# Side-chain replacements in a nanobody against a Streptomyces UPF0145 protein

The site studied on the UPF0145 protein SAMN05444716_10488 from Streptomyces posed a problem of mixed chemistry. Small and branched hydrophobic residues lay among glutamates and arginines, so a binder had to cover nonpolar surface while accommodating charges of both signs. The structures and binding changes described here were all computed, and none was checked by experiment.

Target sequence: MDIEDFGGGPSAEAEVLVVTTDDVPGRRVARVVGEVFGLTVRSRNLGSQIGSGIKSMFGGELRGLSKTLAETRAQAVERLIEQARARGANAVLAMRYEVSTADFGTEVCAYGTAVVLVDADS

Starting nanobody sequence: EVQLQASGGGLVQAGGSLRLSCAASGSILFILGTAWYRQSPGKERELVAKSHFDDKDYADSVKGRFTISNDAAKNTVDLQMNSLKPEDTAVYYCNAAFLVRRGGALMMLDVWGQGTQVTVSS

The two are predicted to dock like this:
């Protein structure tokens, strides 16, 4: 959902189901819409992460980095859902993440097959 | 099942301050974005402030006076309202988009809270 469209009232918008499986029990694919994806790139400060790297082996999670990665994945899924909805799909099957890291930051792509699901008895 | 509760309204003199809170209840994976709207009698509901990850935006009429923020300890999104004016008198609503898991699927939900009255006396 685009943030500018966020909060358009209590009316329900079409829900988009996202699964990592090839199917949803009780539903069948009536139409394949096509590939959809959501892409997010977030910068990171490598200097601060390098300085605490050895400590994480002895003391626990790097919480700032974990939070940033969780946000990056959540936003990628948000963008995936919005693309699927805009193309008239009500589900994304076989969703996967692709993560790559470069000097400028972390890229996360959530991708899958957008479809229209209907009840299996229809 | 996922609900929003807005609180913190009340009566305050012009120039005063109030802090509104928007608390989510139910099973959520991630808060994708939040917004505060207000509606005065005889007027259309207007966007006051919105927050989407690191991005924040405000209506011109409240810039510099209102601040949207997160309180991770309470799992709330707050609206700090300073230098209040009689024109700020309205019912204030919070709205949020959530990433949730239901039946093994990821989904995005758009939820509205009930309003809280803010009255600014001259």

Numbering runs sequentially along each chain, without an antibody scheme. In the starting model, the nanobody's CDR1 and CDR2 loops lay against the target helix running through Ala70 to Glu78, while CDR3 reached from that helix to the strand carrying Leu17 and Val18. Every replacement was made in the nanobody, and each trial was built on and compared with the best design so far, called the current lead.

## 1. Methionine 108 to threonine

Met108 in CDR3 packed against the target's Ile81. With threonine there, the binder was expected to bind much less tightly. No reliable pose emerged, perhaps because a short, polar side chain could not supply the same hydrophobic reach. The starting design remained the current lead.

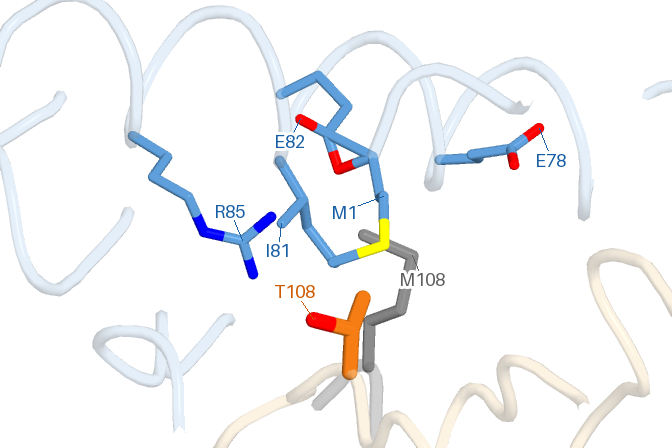
Methionine 108 to threonine is overlaid on the earlier pose near target Glu78, Ile81 and Glu82, with the old side chain gray, the new one orange and target residues blue. Throughout, dashed lines are the polar contacts of just the one model drawn; the description keeps to bonds found in a majority of the models.

## 2. Phenylalanine 30 to proline

Phe30 in CDR1 rested on the target's Ala70, Glu71 and Ala74. The predicted effect of proline on binding was strongly negative, and the variant was dropped. Its position on the target was uncertain. Proline removes the broad aromatic face and constrains the backbone, and either could have mattered.

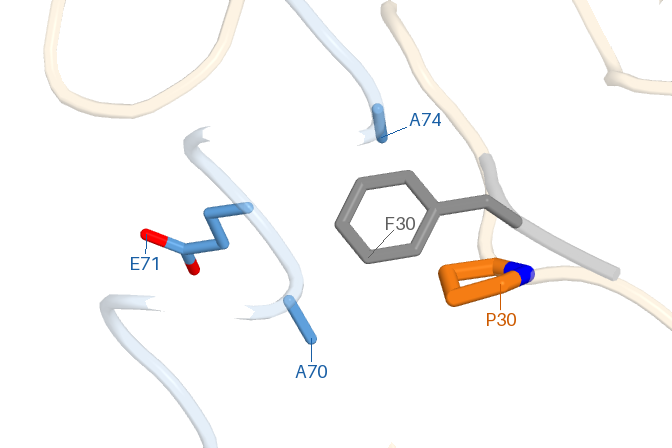
Phenylalanine 30 to proline is overlaid on the earlier pose beside target Ala70, Glu71 and Ala74.

## 3. Alanine 35 to valine and serine 51 to arginine

Neither Ala35 in CDR1 nor Ser51 in CDR2 touched the target consistently. As a result of the pair, predicted affinity decreased sharply, and both were discarded. The complex could not be modelled with confidence. Lost contacts could not explain this, although the larger side chains may have crowded the loops.

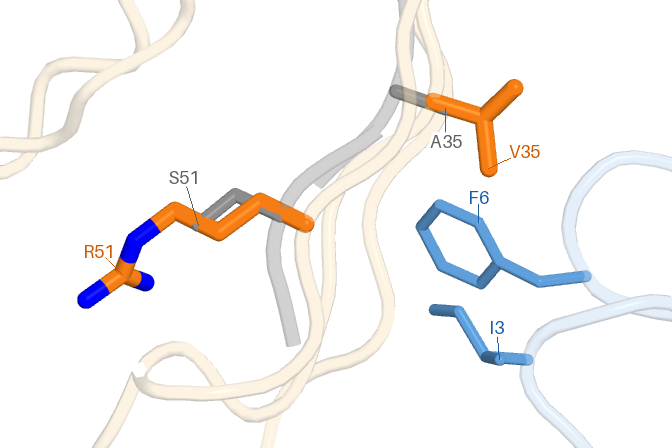
Alanine 35 to valine and serine 51 to arginine are overlaid on the earlier pose with target Ile3 and Phe6.

## 4. Serine 51 to glycine and leucine 106 to tyrosine

Ser51 had no steady partner, whereas Leu106 in CDR3 formed a backbone-to-backbone hydrogen bond with the target's Val18. With these replacements, the binder was expected to bind far less tightly, so neither was kept. No dependable pose was found. Tyrosine can form the same backbone bond, which suggested trouble with its bulk or with glycine's flexibility.

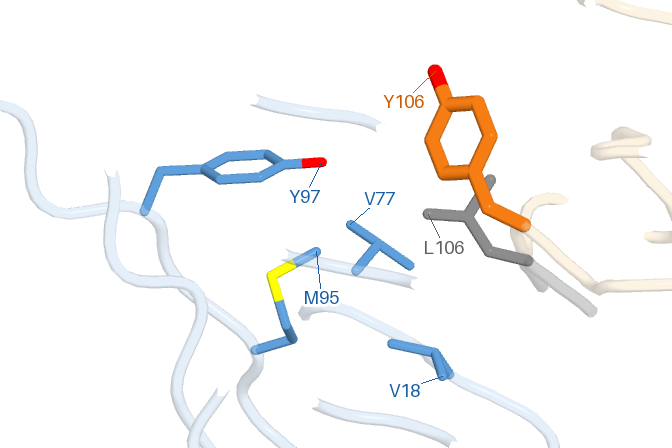
Leucine 106 to tyrosine is overlaid on the earlier pose near target Val18, Val77, Met95 and Tyr97.

## 5. Histidine 52 to proline

His52 in CDR2 both packed against and hydrogen-bonded to the target's Glu78. The computed effect of proline was strongly negative, and histidine stayed. The variant had no well-defined placement. Proline cannot donate a hydrogen bond to a carboxylate and may also have distorted the loop.

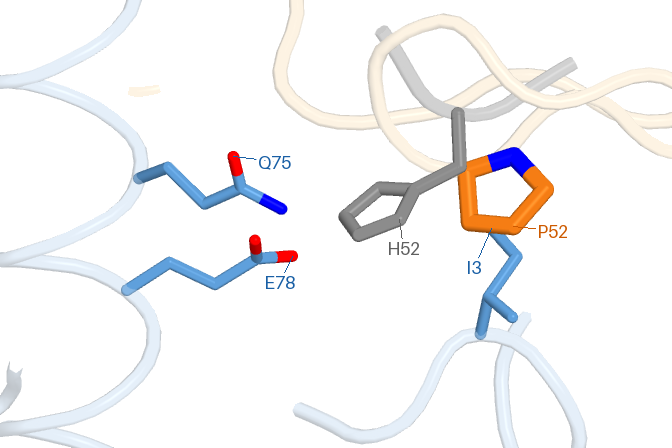
Histidine 52 to proline is overlaid on the earlier pose near target Ile3, Gln75 and Glu78.

## 6. Asparagine 95 to leucine and leucine 106 to methionine

Asn95, at the base of CDR3, made no lasting target contact, while Leu106 bonded through its backbone to the target's Val18. Predicted affinity decreased steeply, and the pair was rejected. Without a trustworthy pose, a disturbed loop base could not be distinguished from a poor fit of methionine.

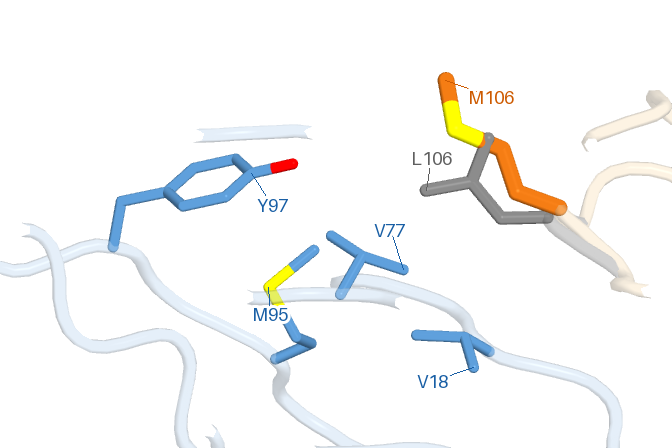
Leucine 106 to methionine is overlaid on the earlier pose near target Val18, Val77, Met95 and Tyr97.

## 7. Phenylalanine 30 to isoleucine

Phe30 covered the target's Ala70, Glu71 and Ala74. With isoleucine, the binder was expected to bind much less tightly, and the current lead stood. The docking became uncertain. Hydrophobicity alone was apparently insufficient, perhaps because a flat ring covers small alanines better than a branched chain does.

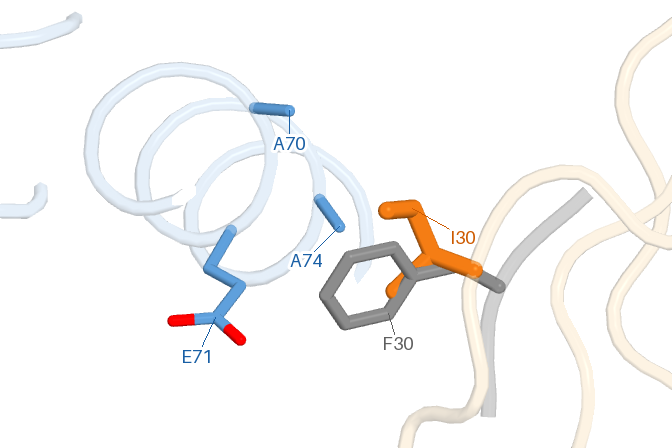
Phenylalanine 30 to isoleucine is shown with target Ala70, Glu71 and Ala74.

## 8. Threonine 34 to serine and leucine 106 to glycine

Thr34 in CDR1 lacked a regular target contact, and Leu106 held the backbone bond to the target's Val18. The modelled effect on binding was strongly negative, and the variant was set aside. No convincing complex formed. Glycine may have loosened the bonded segment, but the two replacements were not separated.

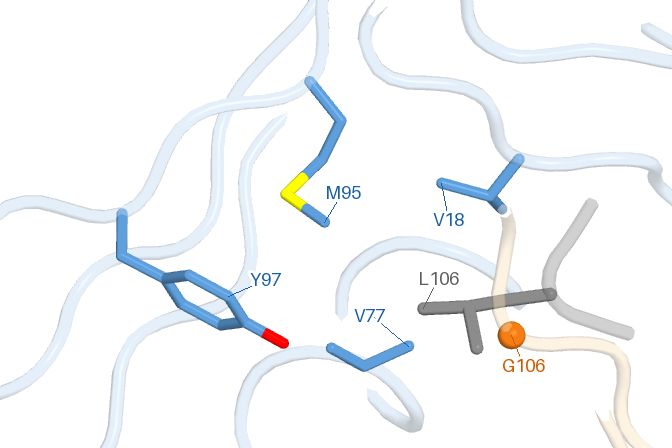
Leucine 106 to glycine is overlaid on the earlier pose near target Val18, Val77, Met95 and Tyr97.

## 9. Aspartate 54 to glutamate and leucine 99 to lysine

Asp54 in CDR2 formed a salt bridge with the target's Arg42 and lay close to its like-charged Glu71. Leu99 in CDR3 packed on the target's Val77. Predicted affinity decreased greatly, and neither replacement was retained. The pose was unresolved. Lysine may have put charge against a hydrophobic patch, or the longer acid may have fitted poorly.

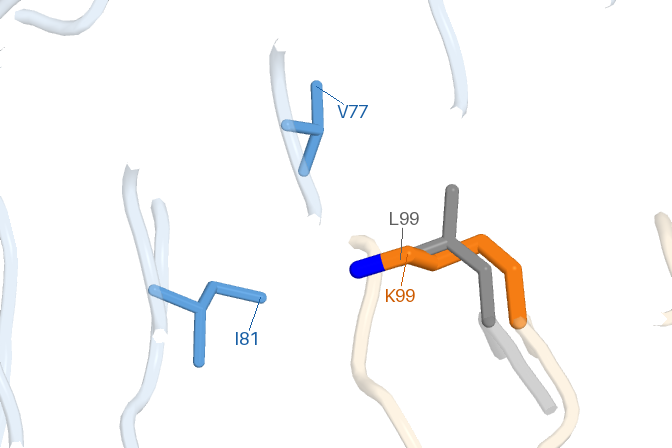
Leucine 99 to lysine is overlaid on the earlier pose beside target Val77 and Ile81.

## 10. Threonine 34 to alanine

Thr34 had no steady contact with the target. With alanine, the binder was expected to bind more tightly, and this variant became the current lead. Ala34 had no steady contact either, but the pose shifted. Direct contacts did not explain the gain, though removing the branched side chain may have let the nanobody settle differently.

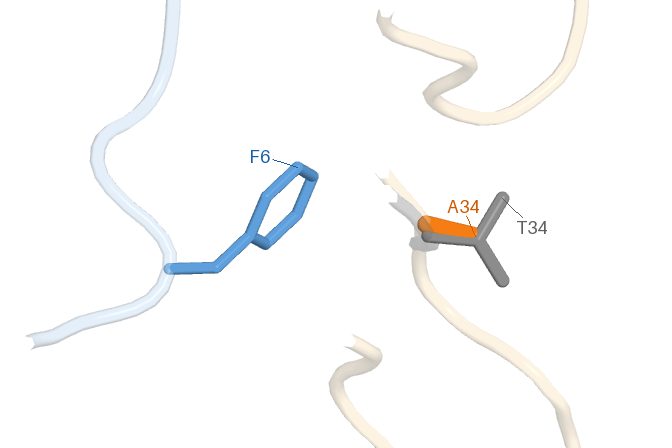
Threonine 34 to alanine is shown with target Phe6.

## 11. Alanine 34 to serine and leucine 109 to arginine

Ala34 was not consistently engaged, and Leu109 in CDR3 only grazed the target's Glu15. The predicted effect on binding was positive, and both replacements were carried forward. Ser34 brushed the target's Phe6, while Arg109 packed against Glu15 and formed a salt bridge with it. That charge pair was a plausible source of the gain, although serine may have contributed.

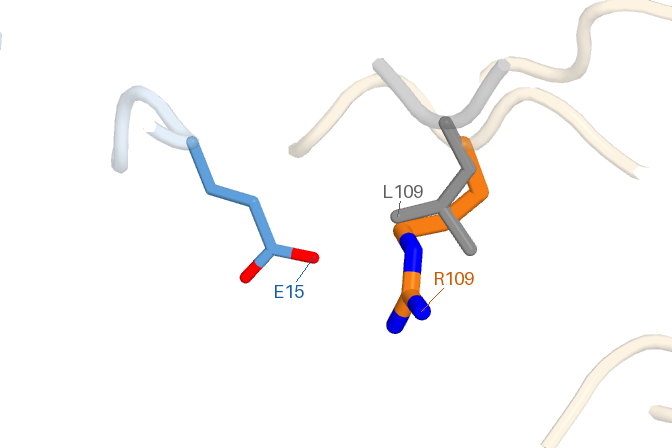
Leucine 109 to arginine is shown with target Glu15.

## 12. Alanine 97 to lysine and methionine 107 to tyrosine

In CDR3, Ala97 lightly touched the target's Phe6, and Met107 packed on its Glu15 and Leu17. Predicted affinity held about level, so the current lead was unchanged. Lys97 formed salt bridges with the target's Glu78 and Glu82, and Tyr107 kept methionine's partners. Either both replacements mattered little or their effects cancelled.

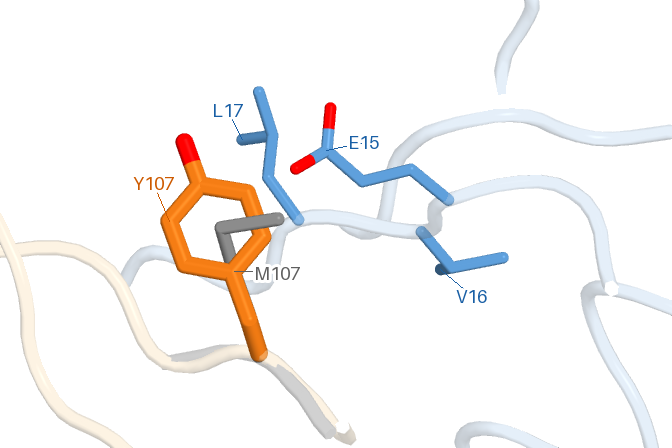
Methionine 107 to tyrosine is shown with target Glu15, Val16 and Leu17.

## 13. Arginine 109 to histidine

Arg109 lay against the target's Glu15 in a salt bridge. With histidine, the binder was expected to bind far less tightly, and arginine stayed. His109 made no stable target contact. Being shorter and mostly uncharged at neutral pH, it probably lacked both the reach and the attraction for this glutamate.

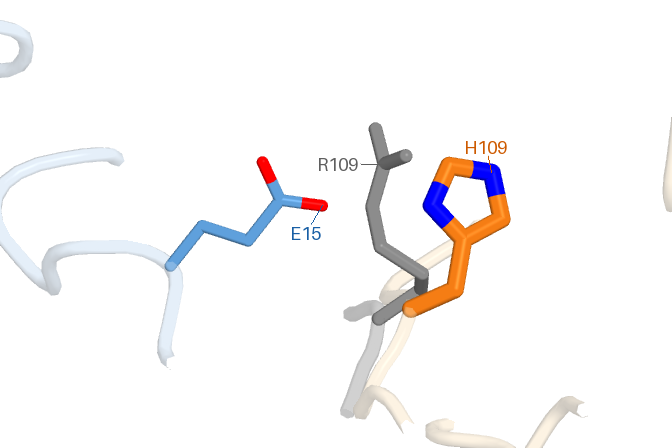
Arginine 109 to histidine is shown with target Glu15.

## 14. Leucine 32 to tyrosine and alanine 35 to methionine

In CDR1, Leu32 packed on the target's Ala74 and Glu78, and Ala35 skimmed its Met1 and Phe6. The computed effect on binding was strongly negative, and both replacements were abandoned. No credible pose was obtained. Each added bulk, so crowding at either position was possible.

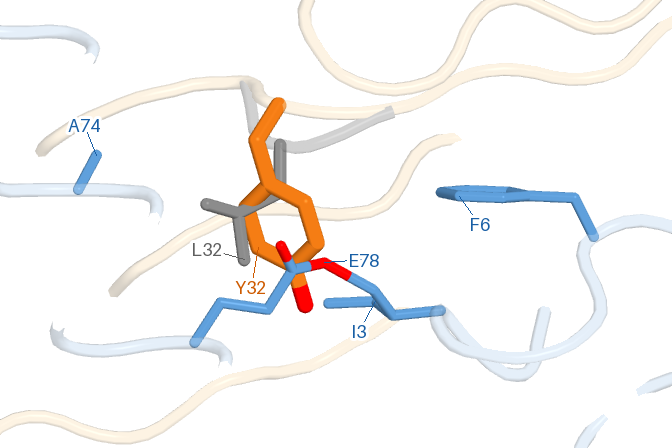
Leucine 32 to tyrosine is overlaid on the earlier pose near target Ile3, Phe6, Ala74 and Glu78.

## 15. Leucine 29 to aspartate and alanine 97 to lysine

Leu29 in CDR1 had no persistent partner, and Ala97 just reached the target's Phe6. As a result of these replacements, predicted affinity increased, giving a new current lead. Asp29 formed a salt bridge with the target's Arg73, and Lys97 bridged to its Glu78 and Glu82. The binder's Leu99 gained packing on target Ala74, while its Arg101 came close to the like-charged Arg73. Charge complementarity probably helped, but neither replacement was tested alone.

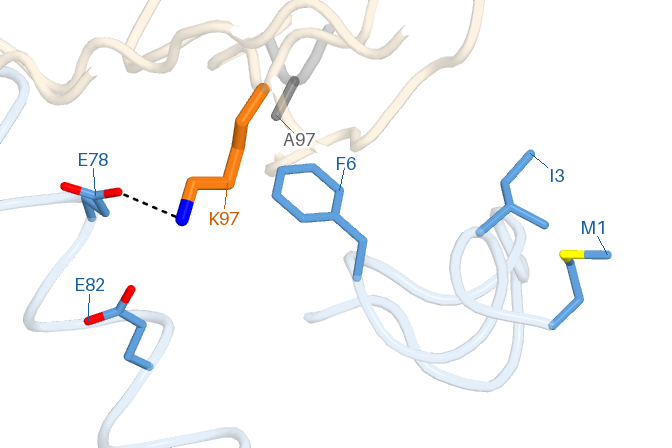
Alanine 97 to lysine is shown with target Phe6, Glu78 and Glu82.

## 16. Leucine 32 to tyrosine and phenylalanine 53 to tyrosine

Leu32 sat on the target's Ala74 and Glu78, and Phe53 in CDR2 on its Glu71, Ala74 and Gln75. With both tyrosines, the binder was expected to bind much less tightly, and neither was adopted. The placement was unreliable. Tyr32 was shared with trial 14, suggesting too little room for its ring, although Tyr53 could also have been responsible.

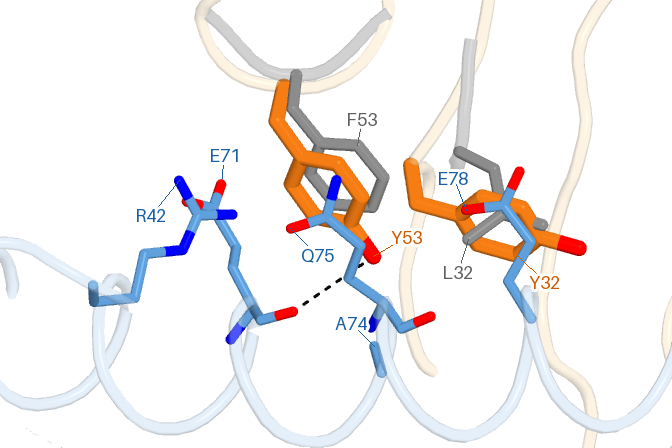
Leucine 32 to tyrosine and phenylalanine 53 to tyrosine are shown with target Glu71, Ala74, Gln75 and Glu78.

## 17. Glycine 104 to alanine and arginine 109 to tyrosine

Gly104 in CDR3 made glancing contact with the target's Val19, and Arg109 paired with its Glu15. The predicted effect on binding was negative, and the current lead was retained. Ala104 brushed Val18 and Val19, while Tyr109 packed on Glu15 and hydrogen-bonded to it. A neutral hydrogen bond probably substituted incompletely for the salt bridge, though alanine may also have carried a cost.

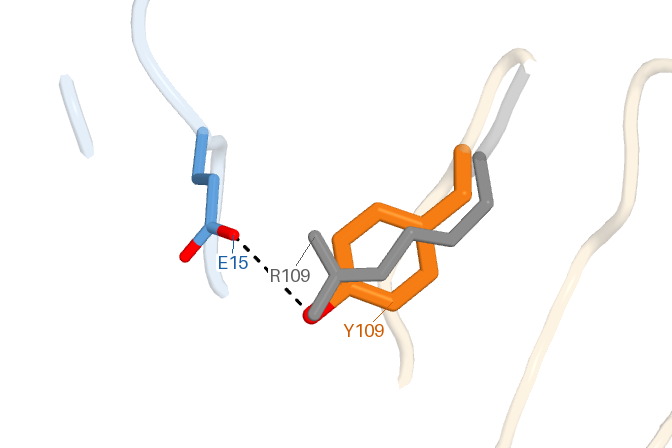
Arginine 109 to tyrosine is shown with target Glu15.

## 18. Phenylalanine 30 to tyrosine

Phe30 still lay across the target's Ala70, Glu71 and Ala74. With tyrosine, predicted affinity roughly held, and phenylalanine was kept. Tyr30 packed on the same residues. Set against proline and isoleucine, this suggested that the aromatic ring mattered and the hydroxyl added little.

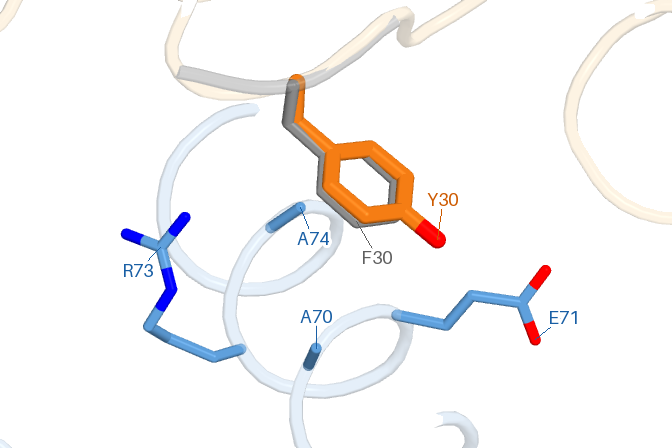
Phenylalanine 30 to tyrosine is shown with target Ala70, Glu71, Arg73 and Ala74.

## The resulting design and the preferences of the site

The best design came from trial 15 and differed from the start by Asp29, Ser34, Lys97 and Arg109. It was predicted to bind far more tightly than the starting nanobody, with a confidently modelled interface.

Final nanobody sequence: EVQLQASGGGLVQAGGSLRLSCAASGSIDFILGSAWYRQSPGKERELVAKSHFDDKDYADSVKGRFTISNDAAKNTVDLQMNSLKPEDTAVYYCNAKFLVRRGGALMMRDVWGQGTQVTVSS

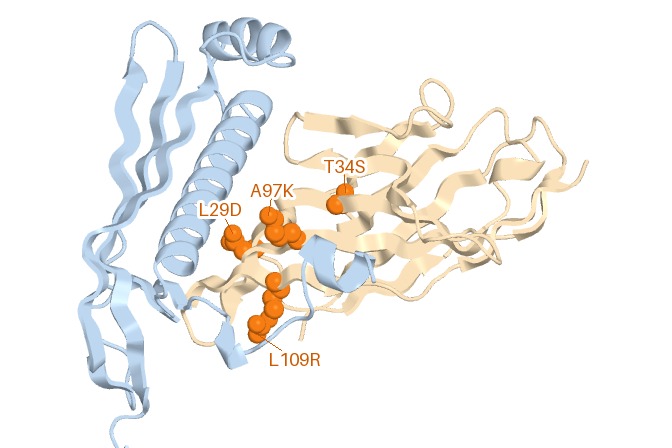
The final complex is shown with the target pale blue, the binder pale orange and side chains that differ from the start as orange spheres.

The predictions favored close packing on the target helix, with an aromatic ring at binder position 30, a long hydrophobic side chain at 108 against target Ile81, and histidine at 52 bonded to target Glu78. The binder's Leu32, Phe53 and Leu99 completed this surface, although they were changed only in pairs. The final model also had binder Leu106 backbone-bonded to target Val18, Ala105 and Met107 on target Leu17, and framework Trp112 on target Ile3 and Phe6.

Around this packing, the predictions favored opposite charges, most clearly binder Arg109 against target Glu15. Binder Asp29 against target Arg73 and Lys97 against target Glu78 and Glu82 were supported only together, and Asp54 kept its original pairing with target Arg42. Position 34 appeared to suit a small, unbranched residue.

The predictions argued against proline at binder positions 30 and 52, isoleucine at 30, threonine at 108 and loss of the positive charge at 109. Less certainly, because the evidence came from paired replacements, they disfavored added bulk at 32 or 35, a charge at 99 and exchanging Leu106.